The target is (R)-2-hydroxyglutarate dehydrogenase (hgdH) from Acidaminococcus fermentans. Its binding site consists mostly of loops, where acidic and hydrophobic side chains lie side by side. The binder is a nanobody of 121 residues, numbered sequentially rather than by an antibody scheme. All structures and binding effects here are model predictions, not experimental findings.

Target sequence: MKVLCYGVRDVELPIFEACNKEFGYDIKCVPDYLNTKETAEMAAGFDAVILRGNCFANKQNLDIYKKLGVKYILTRTAGTDHIDKEYAKELGFPMAFVPRYSPNAIAELAVTQAMMLLRHTAYTTSRTAKKNFKVDAFMFSKEVRNCTVGVVGLGRIGRVAAQIFHGMGATVIGEDVFEIKGIEDYCTQVSLDEVLEKSDIITIHAPYIKENGAVVTRDFLKKMKDGAILVNCARGQLVDTEAVIEAVESGKLGGYGCDVLDGEASVFGKDLEGQKLENPLFEKLVDLYPRVLITPHLGSYTDEAVKNMVEVSYQNLKDLAETGDCPNKIK

Starting nanobody: QLQLVESGGGLVQPGGSLRLSCAASGFTFKTYAMAWVRQPHGKGLEYIATISYSGSTTYYSDSVKGRFTISRDNAKNTLYLQMNSLKPEDTAMYYCARTIYVDSGLTYDYKGQGTQVTVSS

Predicted structure:
């Protein structure tokens, strides 16, 4: 079976090859994304494709895939909004995705950003990079063992974040819209109001639910402790970006860290050095460094996450090809 | 058997109030987030409000925010919707819904039979 893998970086190639030893596919990895007619036509002679989030399986590209005889559409992503699912079903494409690949990768990045903000390491290292070694009052820090850490969303990723902060000695409280069992050793489940009132650090790990809108609103921020740290490595739509900018500018937030932005496709993955950003809110966020830390959707860019994304995609293809079904089939 | 039974609908004048109730049975009510949704005649389902398992966190659609209040009594396995300042646009069949996590967020895995609310002069 011939498989075309889009959006593969050089560092990922050994993982694609190693994972394939168990499956024996004829794989071709390209750095290109499925985003033009020309990149869709790269699938000529292939039976299956493995997509990334910046691949667009729109009607035009799905028509090309049908004409070329592509049979299976896999995506090594948890999100599937880049695929026109209804049209793909009309054309008869079986599709599968990767719902879970490494809760640790994302939780670790959230913890890293929180600790950089708590200990002022971005501020301090930006100064020492310019040979300024003076110590000032803005470098004075609270130790995490003296902090309360609030986790909003107690799914797989939120529980890992809670475990890590607990292991660092923090008092950990968390909120979820459901009662979560089995967390008592490392986290006390409380109300959202209690998370807001008590937490020195809040990390967001909730799913985005369109009906509920943003979780981090002006009211949410108003209820937080003065000078608290907020981190969002979940979904950009969970946060009212303008509200967060206002809160950092006023000092209500002591720091903000994120790996996601609502509308991030306009900036993430691009070299825009020396240019003014089209989105004025993103321009303001960048200007707030080092009180605002932005990583460009790196949460799953780790050895274990990529290995799991690739292995599950290969297994999904095997299951679809052998039985016509798989546990991760896109309905 | 899982059941959600809505009640408390009726005819009311604009500016009036109604209180809807939803009796839940056949599952552990106190562990689930719950929602109210509505369906105006000839239209699809419209989200109204969500409440966390304990009742401590609530969310509202922009169309009802400030006018409607979702609440629950876990001892009675009952969900409520207090509707104030009712408008003709609020006329719909109102449903109590149980939510569950799915990979893309939350969905409604069960709705009751509904209770009709009609706001008209």
């Amino acid at each position: 079976m011939k498989v075309l893998c889009y959006g593969v970086r050089d560092v990922e190639l050994p993982i694609f090859e190693a994972c394939n030893k168990e499956f024996g596919y004829d794989i071709k990895c390209v750095p290109d994304y499925l985003n033009t007619k020309e990149t869709a036509e790269m699938a000529a002679g292939f039976d299956a494709v493995i997509l990334r989030g910046n691949c667009f399986a729109n009607k035009q590209n799905l028509d090309i895939y049908k004409k070329l005889g592509v049979k299976y559409i896999l995506t090594r992503t948890a999100g599937t909004d880049h695929i026109d699912k209804e049209y793909a079903k009309e054309l008869g494409f079986p599709m599968a995705f990767v719902p879970r690949y490494s809760p640790n990768a994302i939780a670790e990045l959230a913890v890293t950003q929180a600790m950089m903000l708590l200990r002022h390491t971005a501020y301090t290292t930006s100064r020492t990079a310019k040979k300024n070694f003076k110590v000032d009052a803005f470098m004075f820090s609270k130790e995490v063992r003296n902090c309360t850490v609030g986790v909003v969303g107690l799914g797989r990723i939120g529980r890992v974040a809670a475990q890590i902060f607990h292991g660092m000695g923090a008092t950990v409280i968390g909120e979820d819209v459901f009662e979560i069992k089995g967390i008592e050793d490392y986290c006390t489940q409380v109300s959202l109001d209690e998370v807001l009132e008590k937490s020195d650090i809040i990390t967001i790990h909730a799913p985005y639910i369109k009906e509920n809108g943003a979780v981090v609103t002006r009211d949410f921020l108003k209820k937080m402790k003065d000078g608290a740290i907020l981190v969002n490595c979940a979904r950009g739509q969970l946060v009212d970006t303008e509200a967060v900018i206002e809160a950092v500018e006023s000092g209500k937030l002591g720091g903000y860290g994120c790996d996601v932005l609502d509308g991030e496709a306009s900036v993430f993955g691009k070299d825009l050095e020396g240019q003014k950003l089209e989105n004025p809110l993103f321009e303001k966020l960048v200007d707030l460094y080092p009180r605002v830390l932005i990583t460009p959707h790196l949460g799953s860019y780790t050895d274990e996450a990529v290995k799991n994304m690739v292995e599950v995609s290969y297994q999904n293809l095997k299951d679809l090809a052998e039985t016509g079904d798989c546990p991760n089939k896109i309905k | 058997q899982l059941q959600l039974v809505e009640s408390g609908g009726g005819l009311v004048q604009p500016g009036g109030s109604l209180r809807l109730s939803c009796a839940a049975s056949g599952f552990t009510f106190k562990t689930y987030a719950m929602a109210w949704v509505r369906q105006p005649h000839g239209k699809g389902l419209e989200y109204i409000a969500t409440i966390s398992y304990s009742g401590s966190t609530t969310y509202y659609s922009d169309s009802v925010k400030g006018r409607f209040t979702i609440s629950r009594d876990n001892a009675k396995n009952t969900l409520y919707l207090q509707m104030n300042s009712l408008k003709p646009e609020d006329t719909a069949m109102y449903y109590c819904a149980r939510t569950i996590y799915v990979d893309s967020g939350l969905t409604y895995d069960y709705k009751g039979q509904g209770t009709q609310v009609t706001v008209s002069s």

At the start, all three of the nanobody's binding loops (CDRs) meet the target stretch from D176 to E179. Binder T31 in CDR1 and Y53 in CDR2 form backbone hydrogen bonds with target E179 and V177, respectively. In CDR3, Y101 and L106 lie against target F178. Each trial mutates the current lead, the best design so far.

## Trial 1: K30S/T31S/T99V

Here K30S/T31S/T99V keeps predicted binding steady. In CDR1, S31 retains the backbone hydrogen bond to target E179 and trades threonine's packing for another hydrogen bond to that residue. Binder S30 only grazes E179, while position 99 brushes target F178 as either threonine or valine. The interface changes little, and the starting design remains the current lead.

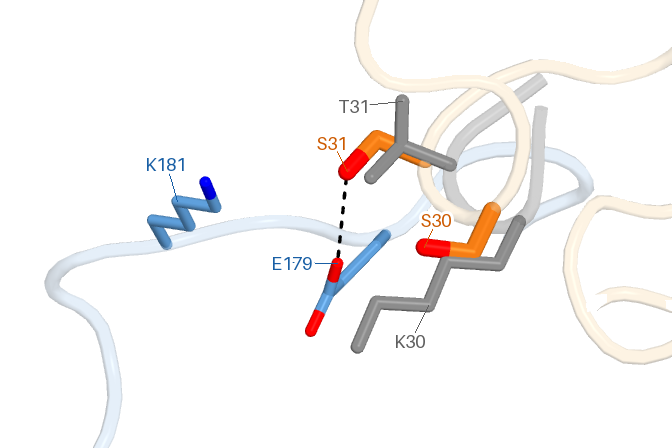
T31S and K30S near target E179 and K181, with old side chains in gray, new ones in orange and target residues in blue. The close-ups each come from a single predicted structure, whose polar contacts are dashed; some don't hold up in repeat predictions, and the text doesn't count them.

## Trial 2: S52W/Y59T/Y101M

With S52W/Y59T/Y101M applied, binding is predicted to be greatly reduced. In the current lead, binder S52 rests on target V177, Y59 on target N212, and Y101 hydrogen-bonds to target D176. The mutant cannot be placed reliably, so its contacts are unknown. Tryptophan may crowd position 52, and methionine's side chain cannot donate the hydrogen bond, but neither effect is isolated. The mutations are dropped.

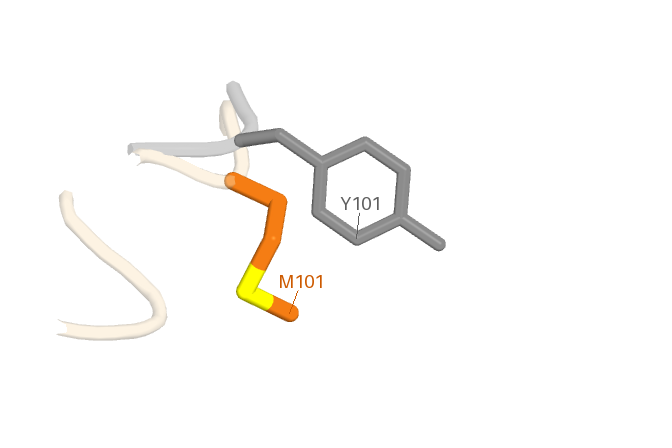
Y101M, with the previous binder overlaid on the new pose and no target residue near enough to draw.

## Trial 3: K30S/T31S/Y101R/L106W

K30S/T31S/Y101R/L106W is flagged in the prediction as probably tighter than the current lead. Binder R101 replaces tyrosine's hydrogen bond to target D176 with a salt bridge and still lies against F178. The larger W106 keeps leucine's contacts with target F178 and I209 and also reaches V177. Meanwhile, binder D103 shifts from target F97 to R100.

The two serines behave as in trial 1, which suggests that the gain comes from CDR3, through charge pairing, broader hydrophobic contact or both. All four mutations are carried forward.

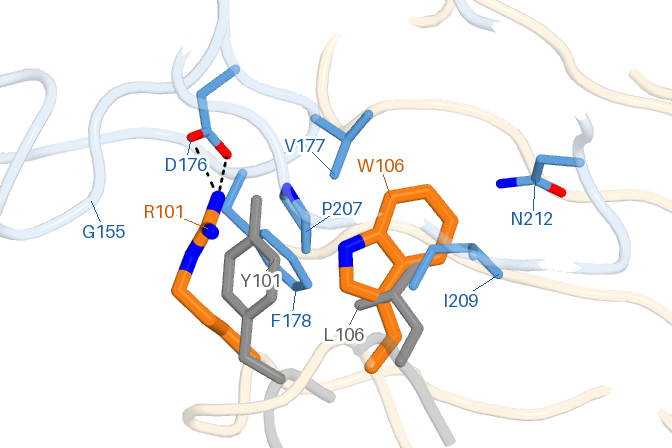
Y101R and L106W with target residues including D176, V177, F178 and I209.

## Trial 4: Y59W/W106Y

With Y59W/W106Y, this binder is expected to grip the target far worse. Beforehand, binder Y59, just past CDR2, touches target N212, and W106 covers target V177, F178 and I209. Afterward, no dependable binding arrangement emerges. Both positions stay aromatic, and the contacts do not explain so large a loss. The current lead stands.

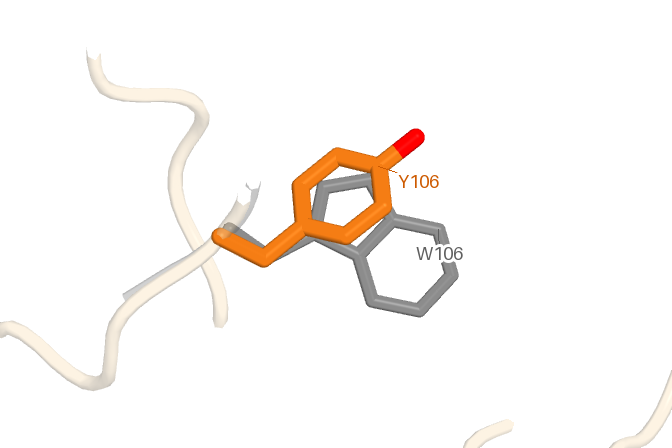
W106Y, with the earlier binder superimposed on the new pose and no target residue in drawing range.

## Trial 5: A33V/R101Y/W106K

As for A33V/R101Y/W106K, modelled binding suffers badly. The mutant's position on the target is uncertain, leaving only the old contacts to reason from. Reverting binder R101 removes the charge that pairs with target D176, and K106 puts a charge where a ring covered hydrophobic residues. Binder A33 already sits against target V177 and F178, so valine may not fit. Any of these could contribute, and none is kept.

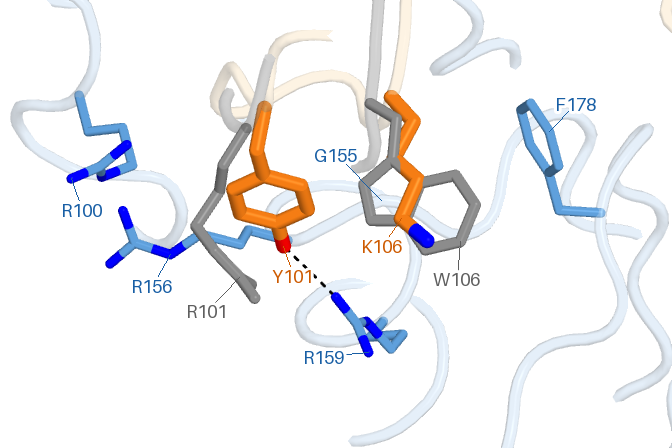
R101Y and W106K, with the previous binder laid over the new pose, beside target R100, G155, R156, R159 and F178.

## Trial 6: Y59F

Here Y59F leaves computed binding about level. Without its hydroxyl, the binder's ring still meets target N212 and now touches V177, while binder D103 loses its packing against target R100. This lone mutation suggests that the hydroxyl is dispensable. The current lead keeps Y59.

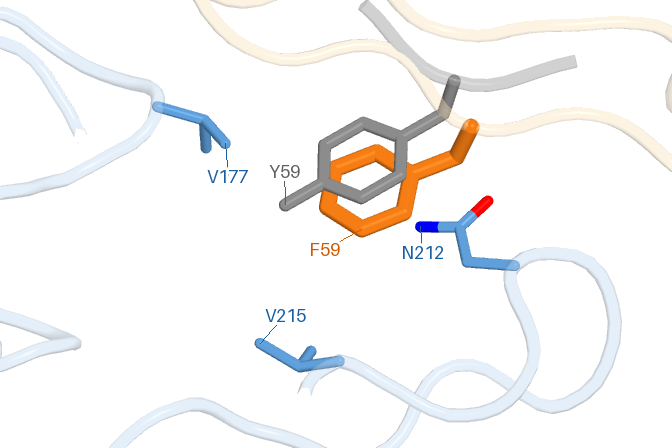
Y59F beside target V177, N212 and V215.

## Trial 7: T99M/D103P/W106Y

With T99M/D103P/W106Y applied to CDR3, predicted binding is enhanced. Binder Y106 holds tryptophan's contacts with target V177, F178 and I209 and adds P207. M99 leans on target F178, as threonine did. Binder P103 stays against target P99 but gives up aspartate's packing and salt bridge with target R100.

A better nonpolar fit, or a loop stiffened by proline, may outweigh that loss. All three mutations enter the current lead, including W106Y, which fared poorly in different company in trial 4.

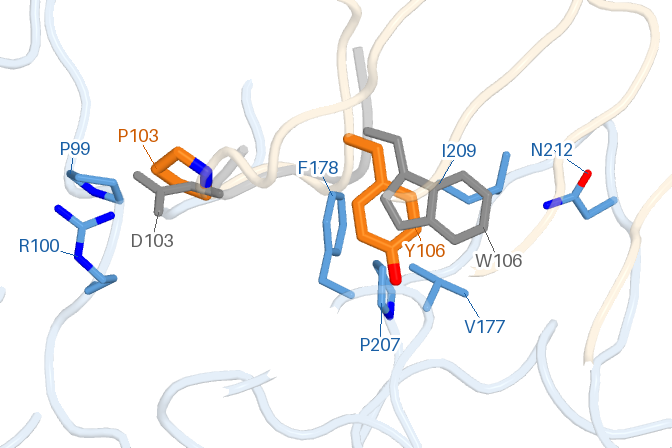
W106Y and D103P with target residues including P99, R100, F178, P207 and I209.

## Trial 8: Y53K/I100F

Y53K/I100F is flagged as probably far looser than the current lead in the model. Binder Y53 normally spreads across target V177, F178, E179 and Q189, whereas I100 only skims F178. The mutant has no trustworthy pose to compare. Lysine may be a poor substitute for that broad ring, or phenylalanine may disturb CDR3. Both are discarded.

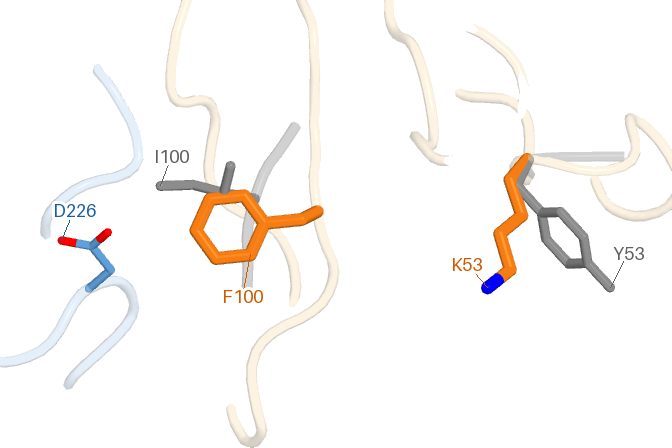
Y53K and I100F, with the earlier binder overlaid on the new pose, near target D226.

## Trial 9: T57R/Y59W

With T57R/Y59W, this binder is predicted to grip the target better. At the end of CDR2, T57 hardly reaches target E175 and L192, but the longer arginine forms a salt bridge with the first and lies against the second. Binder W59 keeps target N212 and adds V177. Elsewhere, binder Y32 settles against target F178, and Y47 loses its hydrogen bond to N212.

Since F59 also reached V177 without a gain, arginine is a plausible contributor, though it is not tested alone. Both mutations are kept. The current lead now contains both W59 and Y106, the pair from trial 4, so their effect appears to depend on the surrounding sequence.

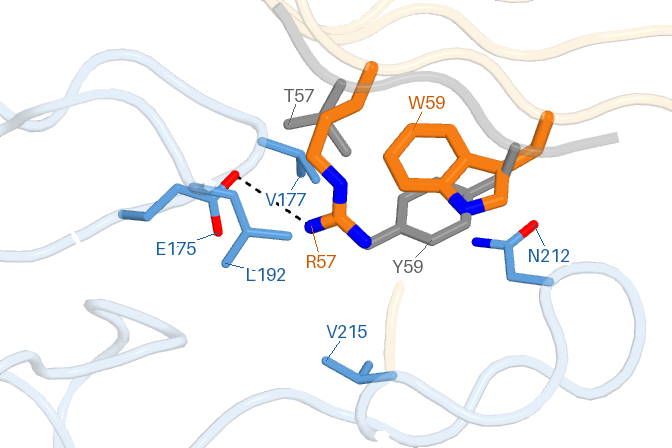
Y59W and T57R with target E175, V177, L192, N212 and V215.

## Trial 10: V5Q/V102T

In the case of V5Q/V102T, modelled binding is essentially unaffected. Neither framework position 5 nor CDR3 position 102 makes a lasting target contact, before or after. Binder R57 adds packing against target E175, but the current lead does not change.

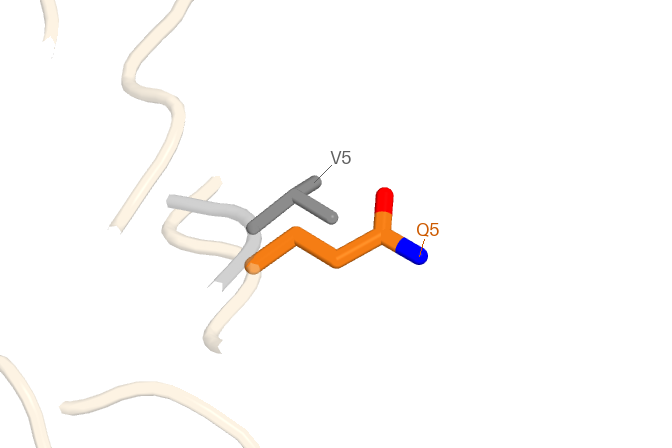
V5Q, with no target residue close enough to show.

## Trial 11: Y47W/N77K/T91S

Here Y47W/N77K/T91S holds predicted binding steady. Framework position 47 rests against target E211 with either ring, so the larger one seems to offer nothing extra. Binder positions 77 and 91 do not engage the target, and Y32 loses its contact with target F178. The mutations are set aside.

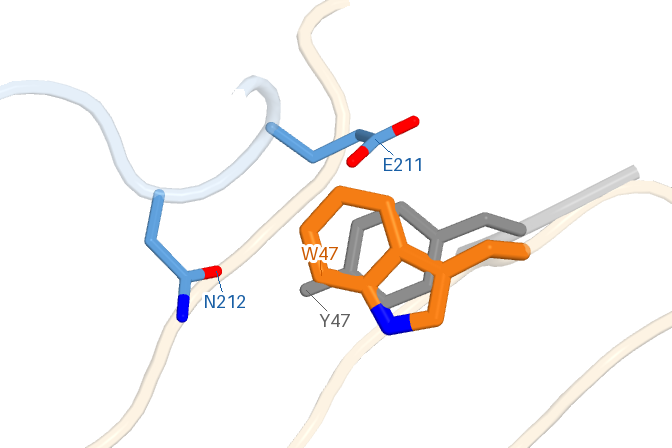
Y47W beside target E211 and N212.

## Trial 12: V102E/S104E

With V102E/S104E applied, binding is expected to be maintained. Binder S104 merely grazes target P207, whereas E104 touches target A78 and G79 and forms a salt bridge with R235. Binder E102 finds no steady partner, and R57 gains packing on target E175. The cost of stripping water from the charges may offset the new salt bridge. Neither glutamate is retained.

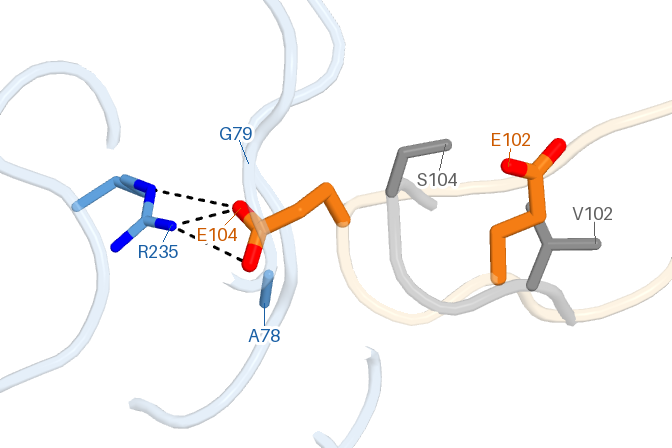
S104E and V102E with target A78, G79 and R235.

## Trial 13: S52V/P103F

S52V/P103F is flagged as probably indistinguishable from the current lead in predicted binding. Binder V52 touches target V177 just as serine does. F103 keeps target P99 and extends to the target's A78 and Y101. The added contact may be balanced by the loss of proline's rigidity, and the current lead stays.

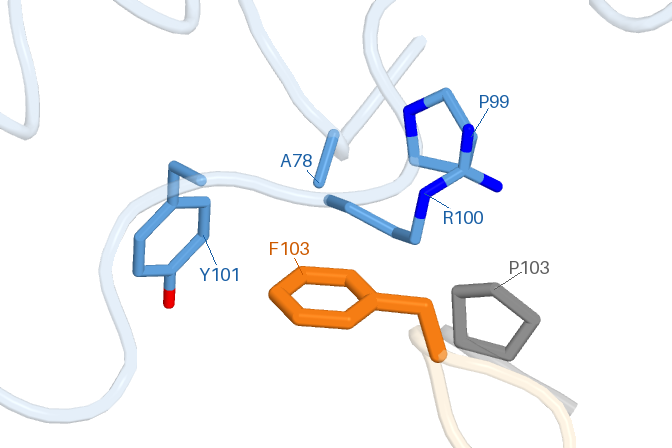
P103F with target A78, P99, R100 and Y101.

## Trial 14: L45P

With L45P, the modelled binder grips the target about the same. This framework position has no persistent target contact as either residue. Binder R57 and P103 gain packing against target E175 and R100, respectively, without evident benefit. The mutation is not adopted.

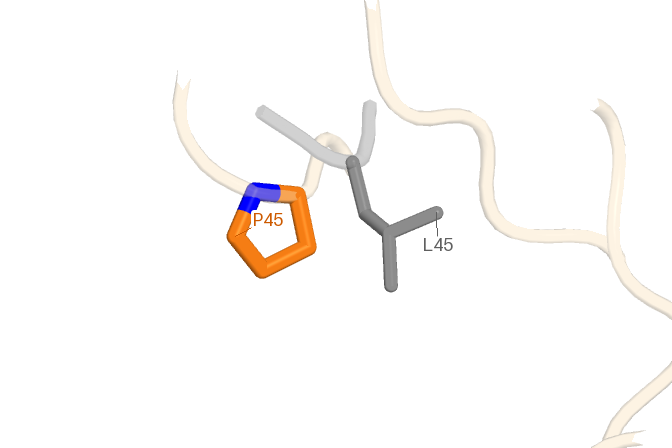
L45P, with no target residue near enough to appear.

## What this target wants

The best design is the one from trial 9, carrying K30S/T31S/T57R/Y59W/T99M/Y101R/D103P/L106Y. It is predicted to bind far better than the starting nanobody, through a well-defined interface.

Final nanobody: QLQLVESGGGLVQPGGSLRLSCAASGFTFSSYAMAWVRQPHGKGLEYIATISYSGSRTWYSDSVKGRFTISRDNAKNTLYLQMNSLKPEDTAMYYCARMIRVPSGYTYDYKGQGTQVTVSS

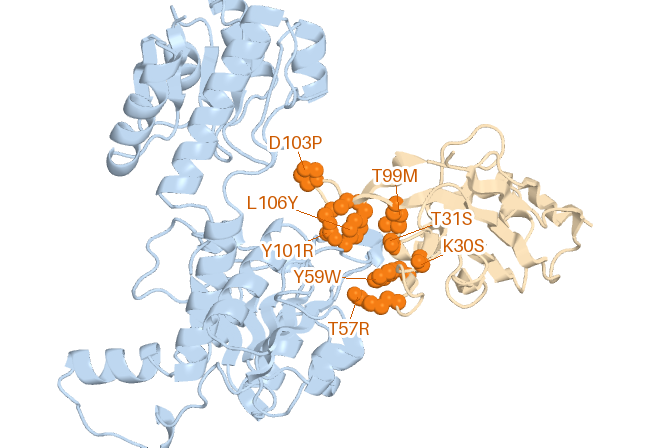
The whole final complex, with the target in pale blue, the binder in pale orange and side chains that differ from the start as orange spheres.

The predictions favor surrounding target V177 and F178 with aromatic and nonpolar side chains: rings at binder positions 32, 53, 59 and 106, alanine at 33 and methionine at 99. They also favor arginines at binder positions 57 and 101, paired with target E175 and D176. Backbone hydrogen bonds from binder positions 31 and 53 hold the same target stretch, and proline at 103 rests on target P99.

The changes to be wary of are those that add bulk at binder positions 33 or 100, put tryptophan at 52, replace the rings at 53, 59 or 106 with nonaromatic residues, or leave 101 uncharged. Each belongs to a combination with a large predicted loss, although none is tested alone. Mutations away from the interface and extra contacts at its rim bring no clear predicted gain. The favored binder covers the central hydrophobic patch and meets the acidic residues beside it with long, positively charged side chains.